An arginine sits in the middle of this binding site, on a strand between two histidines, offering a positive charge and a long flank to pack against. It belongs to a cupin from the Terrabacteria group, and the sequence used here may be one domain of a larger protein.

The target: MSEPRLTRRGDSTELSERALRAALSSEGLAPYAWGNPPGDAYPPHRHAFSKILVCVAGSIRIDLVDIGTSIDLAPGDRLDLPAGILHVASVGAEGVTCLEAHRNH

The starting binder, an 88-residue miniprotein: NLSDEEEKKEVRKQIVKILKEKLGKVKSIKVFEAKAGESPYSPGRPRKGPPFYEIVIQFSKNDALVIPAFSKEELEKILEFIEKLLKQ

Predicted structure:
């Protein structure tokens, strides 16, 4: 079983949506953007696909319920979330913009 | 496209795995046509983009498997797959 992987922004990471999208595309991924206003949340759920999530602006908190870990994504941070992991998402006080991609095998 | 077919195969394996782990715990299966605001699980609110379907398999108040389908044909195939798995 794959485990969730958090990758924090490096000091040299360019934070534009264009640069972050290009980095994901260079891995062979097909990223798409979405966003939420402050106070939005997603109910507890799991997916049958593996997801890569990159915060572009604002922030979002991902609670990995069965693992008991909370992760706050800030601009440039990346979460690789394997299929089947139960999670809850809460949008930060300034809203969020994210890039999302699904892992192709 | 081979990567698309490999992804579909992997997704089906994960559906099998999750449903076997939750066997006997399925409380409901609902289908939402994901237009603006209809599904709480679609990324982005208010939701934008073309309509699609989400199959929500509820196991408890706090646990659901959410599966997207991007055509009525795909929706029907996934539902048939799920129903066969639940019958064993």
């Amino acid at each position: 079983m794959s485990e969730p992987r958090l990758t924090r922004r490096g000091d040299s990471t360019e934070l534009s949506e264009r640069a972050l999208r290009a980095a994901l595309s260079s891995e062979g991924l097909a990223p798409y953007a979405w966003g939420n206003p402050p106070g939005d949340a997603y109910p507890p759920h799991r997916h049958a696909f593996s997801k890569i999530l990159v915060c572009v602006a604002g922030s979002i908190r991902i609670d990995l319920v069965d693992i008991g870990t909370s992760i706050d994504l800030a601009p440039g941070d990346r979460l690789d979330l394997p299929a089947g992991i139960l999670h809850v998402a809460s949008v930060g006080a300034e809203g969020v913009t994210c890039l999302e991609a699904h892992r192709n095998h | 496209n081979l990567s698309d077919e490999e992804e579909k195969k992997e997704v089906r394996k994960q559906i099998v795995k999750i449903l076997k782990e939750k066997l006997g715990k399925v409380k409901s299966i609902k289908v939402f046509e994901a237009k603006a605001g209809e599904s709480p699980y679609s990324p982005g609110r208010p939701r934008k983009g073309p309509p699609f379907y989400e199959i929500v398999i509820q196991f408890s108040k706090n646990d659901a498997l959410v599966i997207p389908a991007f055509s009525k044909e795909e929706l029907e195939k996934i539902l048939e797959f799920i129903e066969k798995l639940l019958k064993q």

Every structure and every effect on binding here comes from a computer model, with nothing measured.

That arginine is the target's R46. Binder residues 63 to 66 form a strand alongside it, the binder's first helix lies over target A48, F49 and A83, and a loop reaches toward target W34. At each step, a script applies a few swaps to the working design, the best binder so far. Swaps always refer to the binder.

What does P43R/R45N/L65D do? Binder P43 rests on target W34, R45 grazes target G35, and L65 packs against target R46 and H47. Predicted binding is sharply reduced, and the model cannot place the binder with confidence. Putting a charge where leucine packed could be costly, but any of the three swaps may be responsible.

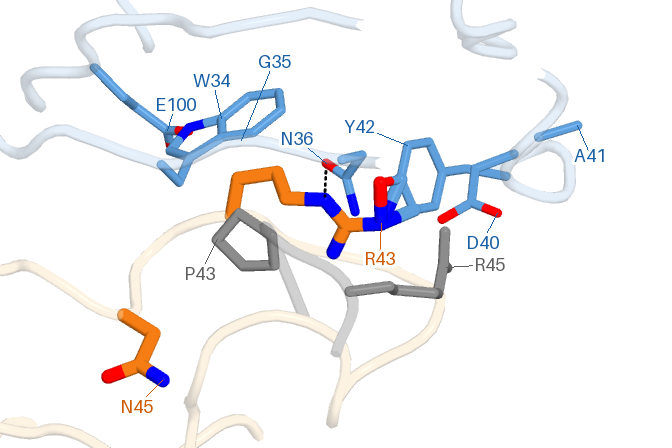
P43R and R45N near target W34, G35 and Y42, with old side chains gray, new ones orange and target residues blue. Each close-up shows one of several predicted models, with close polar atoms joined by dashes; the discussion ignores those that don't recur across predictions.

How does I18R/P43R/R45W fare? Binder I18 lies against target R46 and G84, while P43 and R45 sit by target W34 and G35. Computed binding goes down. R18 hydrogen-bonds to the backbone of target G84 but brings a positive charge close to target R46, a likely source of repulsion. The binder's new R43 and W45 only brush the surface.

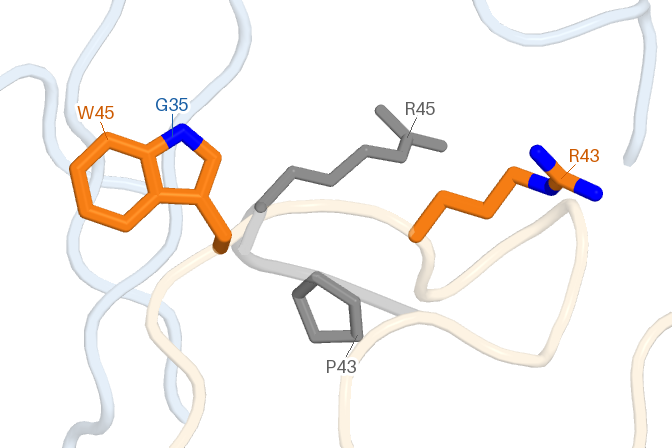
R45W and P43R near target G35, with the old binder overlaid on the new pose.

What about E7L/Y41R/V66A? Binder E7 skims target H102, N104 and H105, Y41 packs on target P43 and H45, and V66 also touches that H45. The variant is predicted to bind worse. L7 settles against target N104, R41 shifts to target Y42, and A66 keeps its backbone bond to target R46. Neither R41 nor A66 packs on target H45, which may explain the loss.

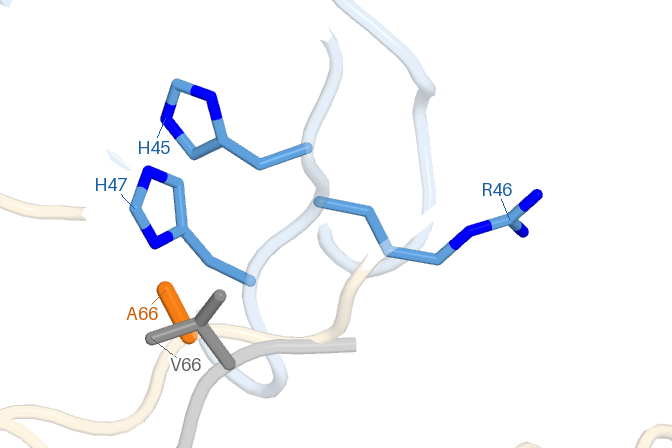
V66A beside target H45, R46 and H47.

Does Y41W/N62D change the picture? Binder Y41 covers target P43 and H45, and N62 leans on target P44. Predicted binding is essentially unchanged, so the starting design stays. The tryptophan still packs on target P43 and hydrogen-bonds to the backbone of H45, while D62 keeps only a glancing contact. Small gains and losses may cancel.

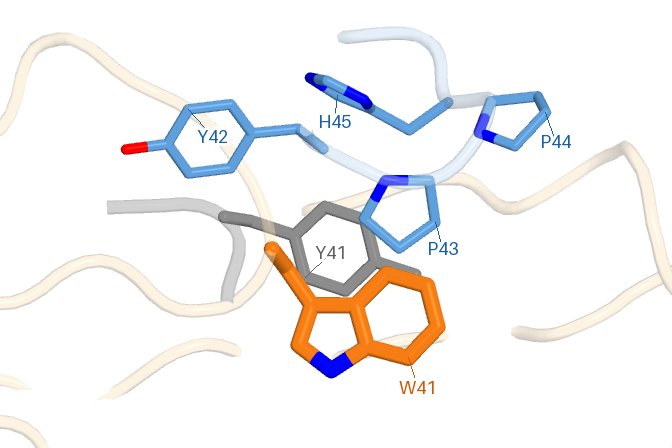
Y41W against target Y42, P43, P44 and H45.

Where does P43E/G44K lead? Binder P43 sits on target W34, and G44 forms a hydrogen bond with target Y42. The pair comes out behind in the prediction. Yet E43 still packs on the tryptophan, and K44 gains a salt bridge to target D40 and a hydrogen bond with N36. These contacts don't explain the drop. Proline and glycine have unusual backbone preferences, so replacing both may disturb the loop's shape.

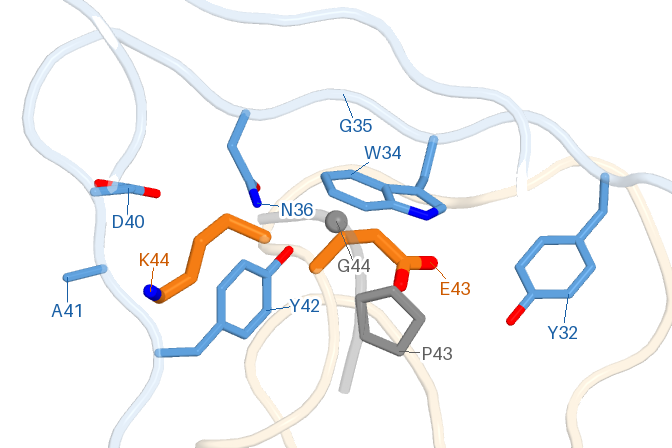
P43E and G44K near target W34, N36, D40 and Y42.

What happens with V11K/K17F? On the binder's first helix, V11 packs against target A48 and F49, while K17 has no consistent partner. The swaps are predicted to destabilize the complex. K11 only grazes target A48, F17 finds nothing to hold, and binder I18 slips off target R46. A compact, greasy valine probably suits this nonpolar patch better than a long, charged lysine.

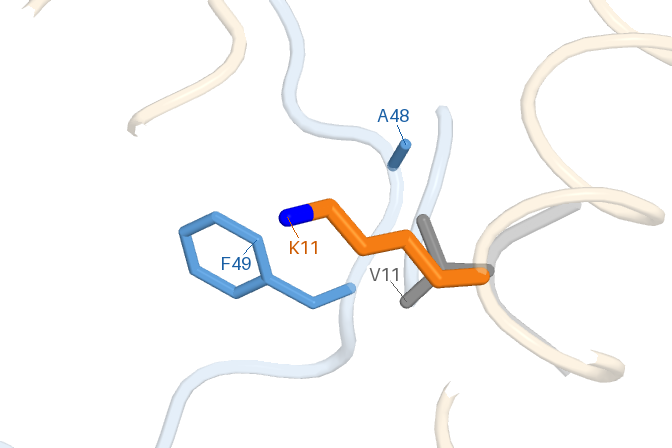
V11K beside target A48 and F49.

What is the effect of I18N/G44N/D63E? Binder I18 packs on target R46 and G84, G44 bonds to target Y42, and D63 forms a salt bridge with target R46 while touching L86. Computed binding falls steeply, leaving no reliable pose to inspect. Glutamate keeps the charge but is a carbon longer, which could misplace it. The other two swaps remain suspects as well.

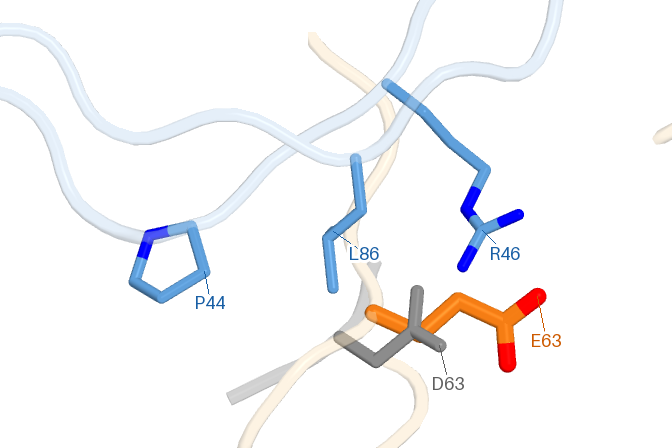
D63E near target P44, R46 and L86.

And A64V/L65Y? Binder A64 pairs with target R46 backbone to backbone, and L65 packs on R46 and H47. This design is predicted to bind far worse, and its position on the target is uncertain. Both new side chains are bulkier, so they may crowd the place where the two strands meet.

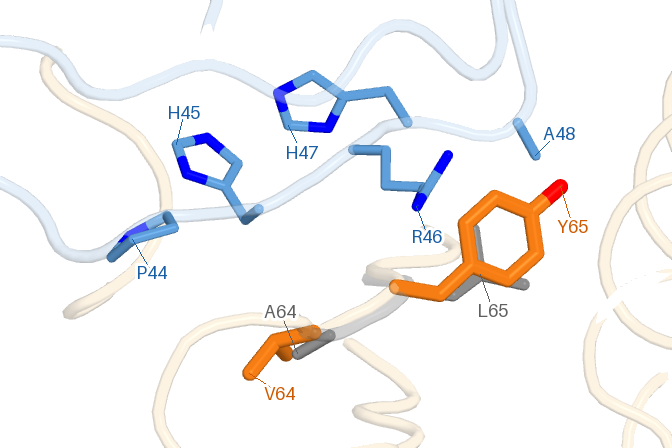
L65Y and A64V along target H45, R46, H47 and A48.

How does the complex respond to P43L/A64K? Binder P43 contacts target W34, and A64 supplies a backbone bond to target R46. Predicted binding is reduced. K64 preserves that bond and adds packing on target H45, but L43 leaves the tryptophan and just skims target E100. Every variant replacing this proline has fallen behind, which hints that the loop benefits from its rigidity, though it has never changed alone.

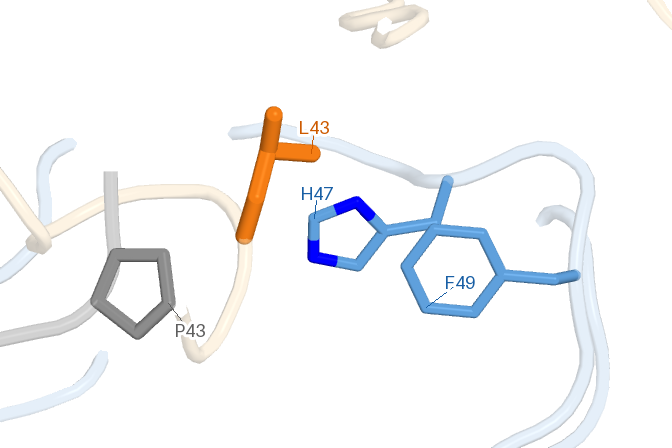
P43L with target H47 and F49, the old binder overlaid on the new pose.

What comes of S3P/D4S/E7F? Binder S3 and D4 have no lasting contact, and E7 only brushes target H102, N104 and H105. The trio is predicted to bind better and becomes the working design. F7 packs against all of those residues and target F49, P3 rests on target H105, and S4 hydrogen-bonds to the backbone of target N104 and H105. The aromatic ring plausibly fills space among the target's rings while its neighbors secure the target's tail.

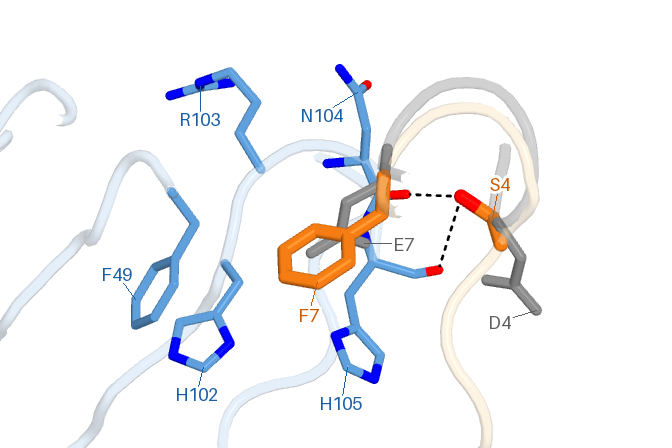
E7F and D4S by target F49, H102, N104 and H105.

Does L2Q/Y41M/N62M make a difference? Binder L2 grazes target H105, Y41 packs on target P43 and H45, and N62 touches target P44. Computed binding holds about level, and the working design stays. Each replacement keeps the same partners. Since methionine and tryptophan both stand in at binder position 41, a sizable hydrophobic side chain seems to be enough there.

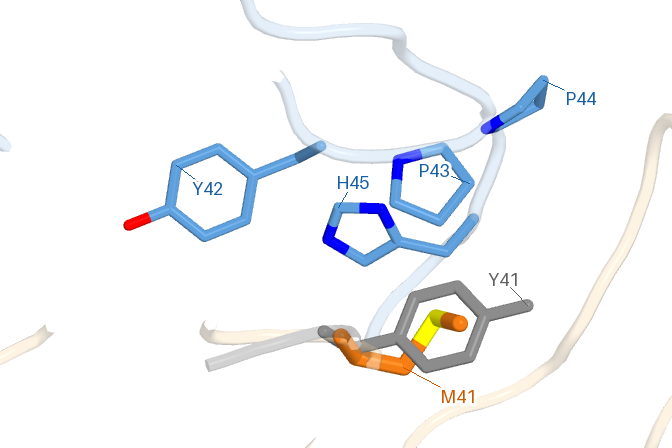
Y41M against target Y42, P43, P44 and H45.

What follows from P3I/E10K? Binder P3 lies on target H105, and E10 lightly touches target A48. The prediction puts this variant behind. K10 reaches target N104, but I3 makes no stable contact, S4 loses its hydrogen bonds to the target's tail, and F7 comes off target H105. Proline may have held this end in shape, or the lysine may displace it.

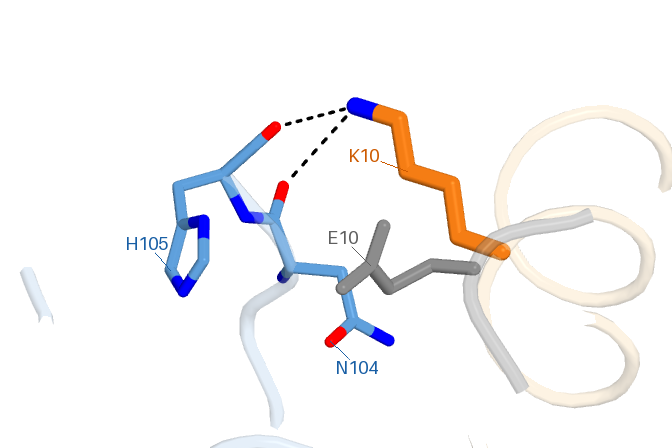
E10K near target N104 and H105.

How about F7Q/I15M/D63Q? Binder F7 nestles among target F49, H102, N104 and H105, I15 skims target A48, and D63 pairs with target R46. Predicted binding drops heavily, and no trustworthy pose emerges. The swaps remove an aromatic ring and a negative charge at separate parts of the interface. Either loss could matter, and this step cannot separate them.

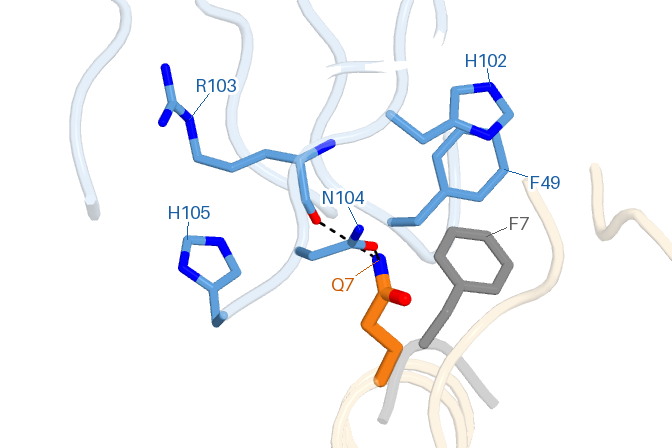
F7Q near target F49, H102, N104 and H105.

What does the model make of F7L/Q14E? Binder F7 occupies that same cluster, and Q14 packs on target A48 and A83. It predicts worse binding. E14 keeps the glutamine's partners, whereas L7 holds only target N104, and binder P3 and S4 let go of the tail. Leucine is hydrophobic too, so the phenylalanine's size and flat shape are probably what count, although the new charge at 14 may contribute.

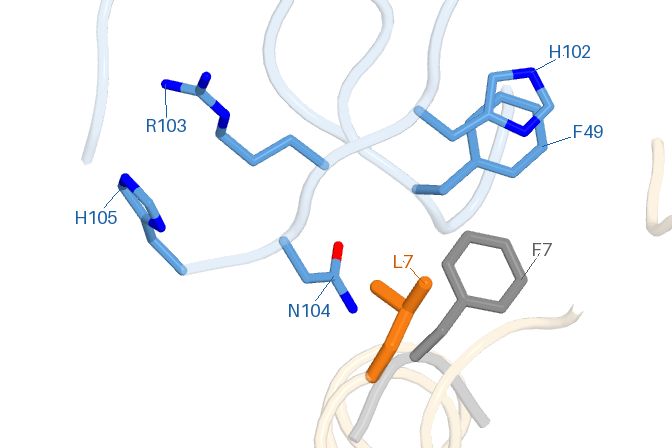
F7L near target F49, H102, N104 and H105.

Where does P46M/R47E land? Binder P46 packs on target Y32, and binder R47 grazes target A33 and T97. Computed binding goes up, and both swaps are carried forward. The contacts offer little explanation: M46 only brushes target Y32, A33 and W34, and E47 has no consistent partner in this model. Releasing the proline's backbone constraint or reversing the charge might help this segment settle.

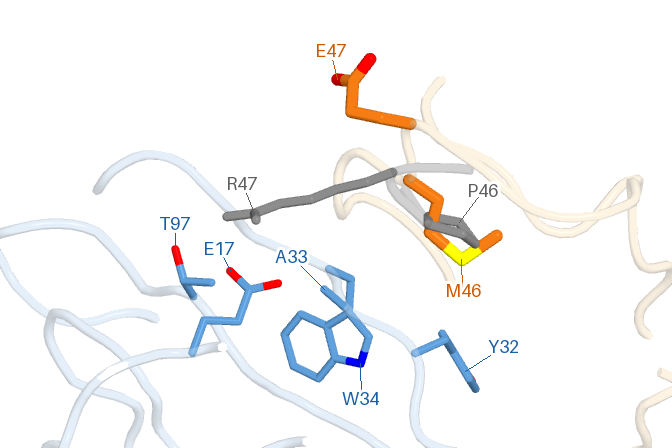
R47E and P46M near target Y32, A33, W34 and T97.

What happens under D63L/L65I? Binder D63 holds the salt bridge to target R46, and L65 packs on target R46, H47 and A48. The pair is predicted to destabilize the complex severely. L63 touches the arginine but cannot balance its charge, and I65, branched nearer the backbone, hardly reaches it. Binder E21 picks up a salt bridge to it, apparently without compensating. Every variant altering binder 63 or 65 has lost heavily, suggesting a close fit of charge and shape.

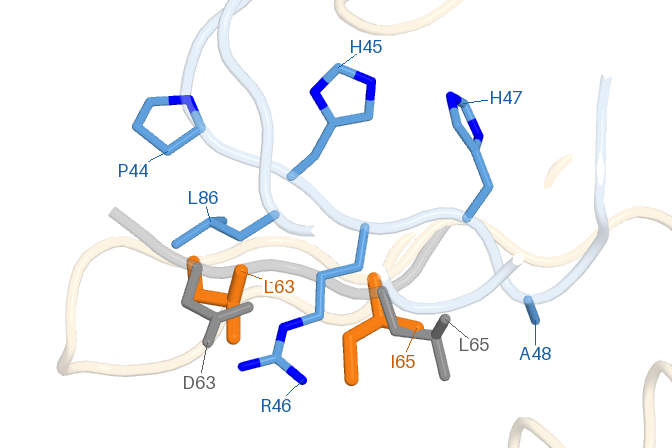
D63L and L65I around target R46, H47, A48 and L86.

What about P3S/S4D, which restores two starting residues? Binder P3 packs on target H105, and S4 bonds to the backbone of target N104 and H105. The reverted design is predicted to bind worse. Neither S3 nor D4 keeps a contact, and binder F7 loses target H105. Because the phenylalanine is still present, this shows that the proline and serine, as a pair, make their own contribution to the prediction.

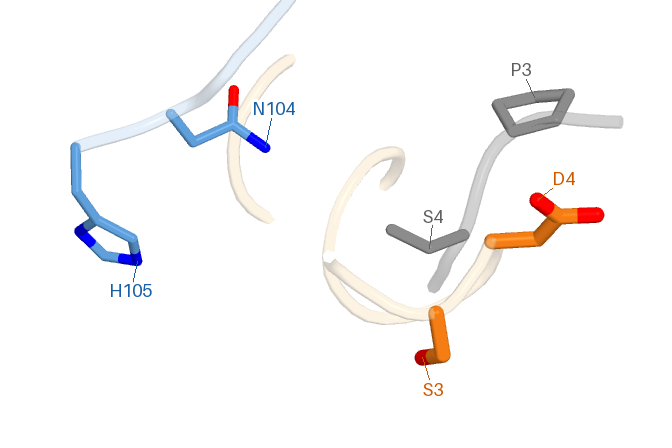
S4D and P3S beside target N104 and H105.

How does Q14T/R45S turn out? Binder Q14 packs on target A48 and A83, and R45 now shares a backbone bond with target G35. Predicted binding is improved, and this becomes the working design. The smaller residues keep those same contacts, while binder E10 gains hydrogen bonds to target S50 and packs on A83. Threonine, one helical turn away, may leave room for the glutamate, but the credit cannot be split between the swaps.

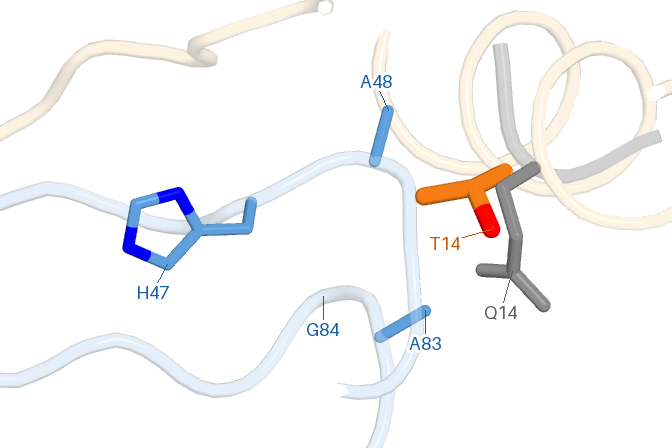
Q14T near target H47, A48, A83 and G84.

What does N1Y/S45P bring? Binder N1 skims target H105, and S45 pairs with the backbone of target G35. The variant comes out far behind in the prediction. Y1 packs on target H105 and P45 retains a backbone bond to G35, though binder E6 loses a hydrogen bond to target N104. That hardly accounts for so large a fall. Proline lacks a backbone NH and often distorts strands, which makes it a plausible cause.

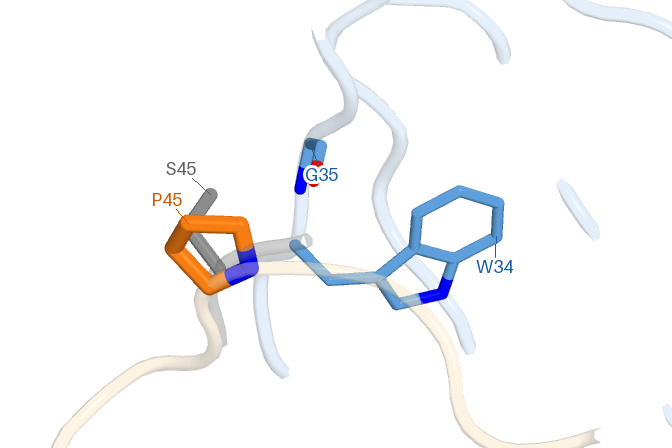
S45P beside target W34 and G35.

The best design overall carries S3P/D4S/E7F/Q14T/R45S/P46M/R47E and is predicted to bind far better than the start, with a confidently modelled interface.

Its sequence: NLPSEEFKKEVRKTIVKILKEKLGKVKSIKVFEAKAGESPYSPGSMEKGPPFYEIVIQFSKNDALVIPAFSKEELEKILEFIEKLLKQ

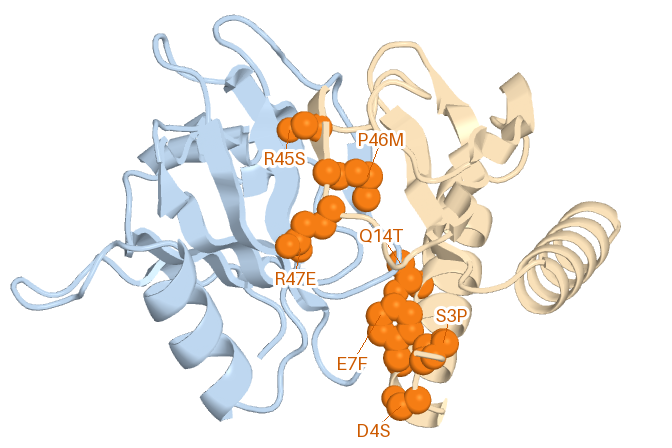
The final complex, with the target pale blue, the binder pale orange and side chains that differ from the start as orange spheres.

So what does this target want? The predictions favor a binder strand paired with the backbone of target R46 and A48, with aspartate at binder 63 for the salt bridge, leucine at 65 for packing, and alanine and valine kept at 64 and 66. Along the helix, they favor phenylalanine at 7 among target F49, H102 and H105, glutamate at 10 for target S50, and compact, uncharged side chains at 11, 14 and 18. Just before the helix, proline and serine at 3 and 4 hold the target's tail.

Along target residues 32 to 35, the favored binder stretch is P43, G44, S45, M46 and E47. In the final model it pairs with the target's backbone and packs on W34, and E47 forms a salt bridge with target R21. Binder 41 accepts several large hydrophobic residues, and 62 appears tolerant.

The predictions argue against positive charge at binder 11 or 18, a smaller residue at 7, proline at 45, and disturbing 43, 63 or 65, even with a close chemical relative. Since the swaps always came in groups, each of these single-position preferences remains an inference.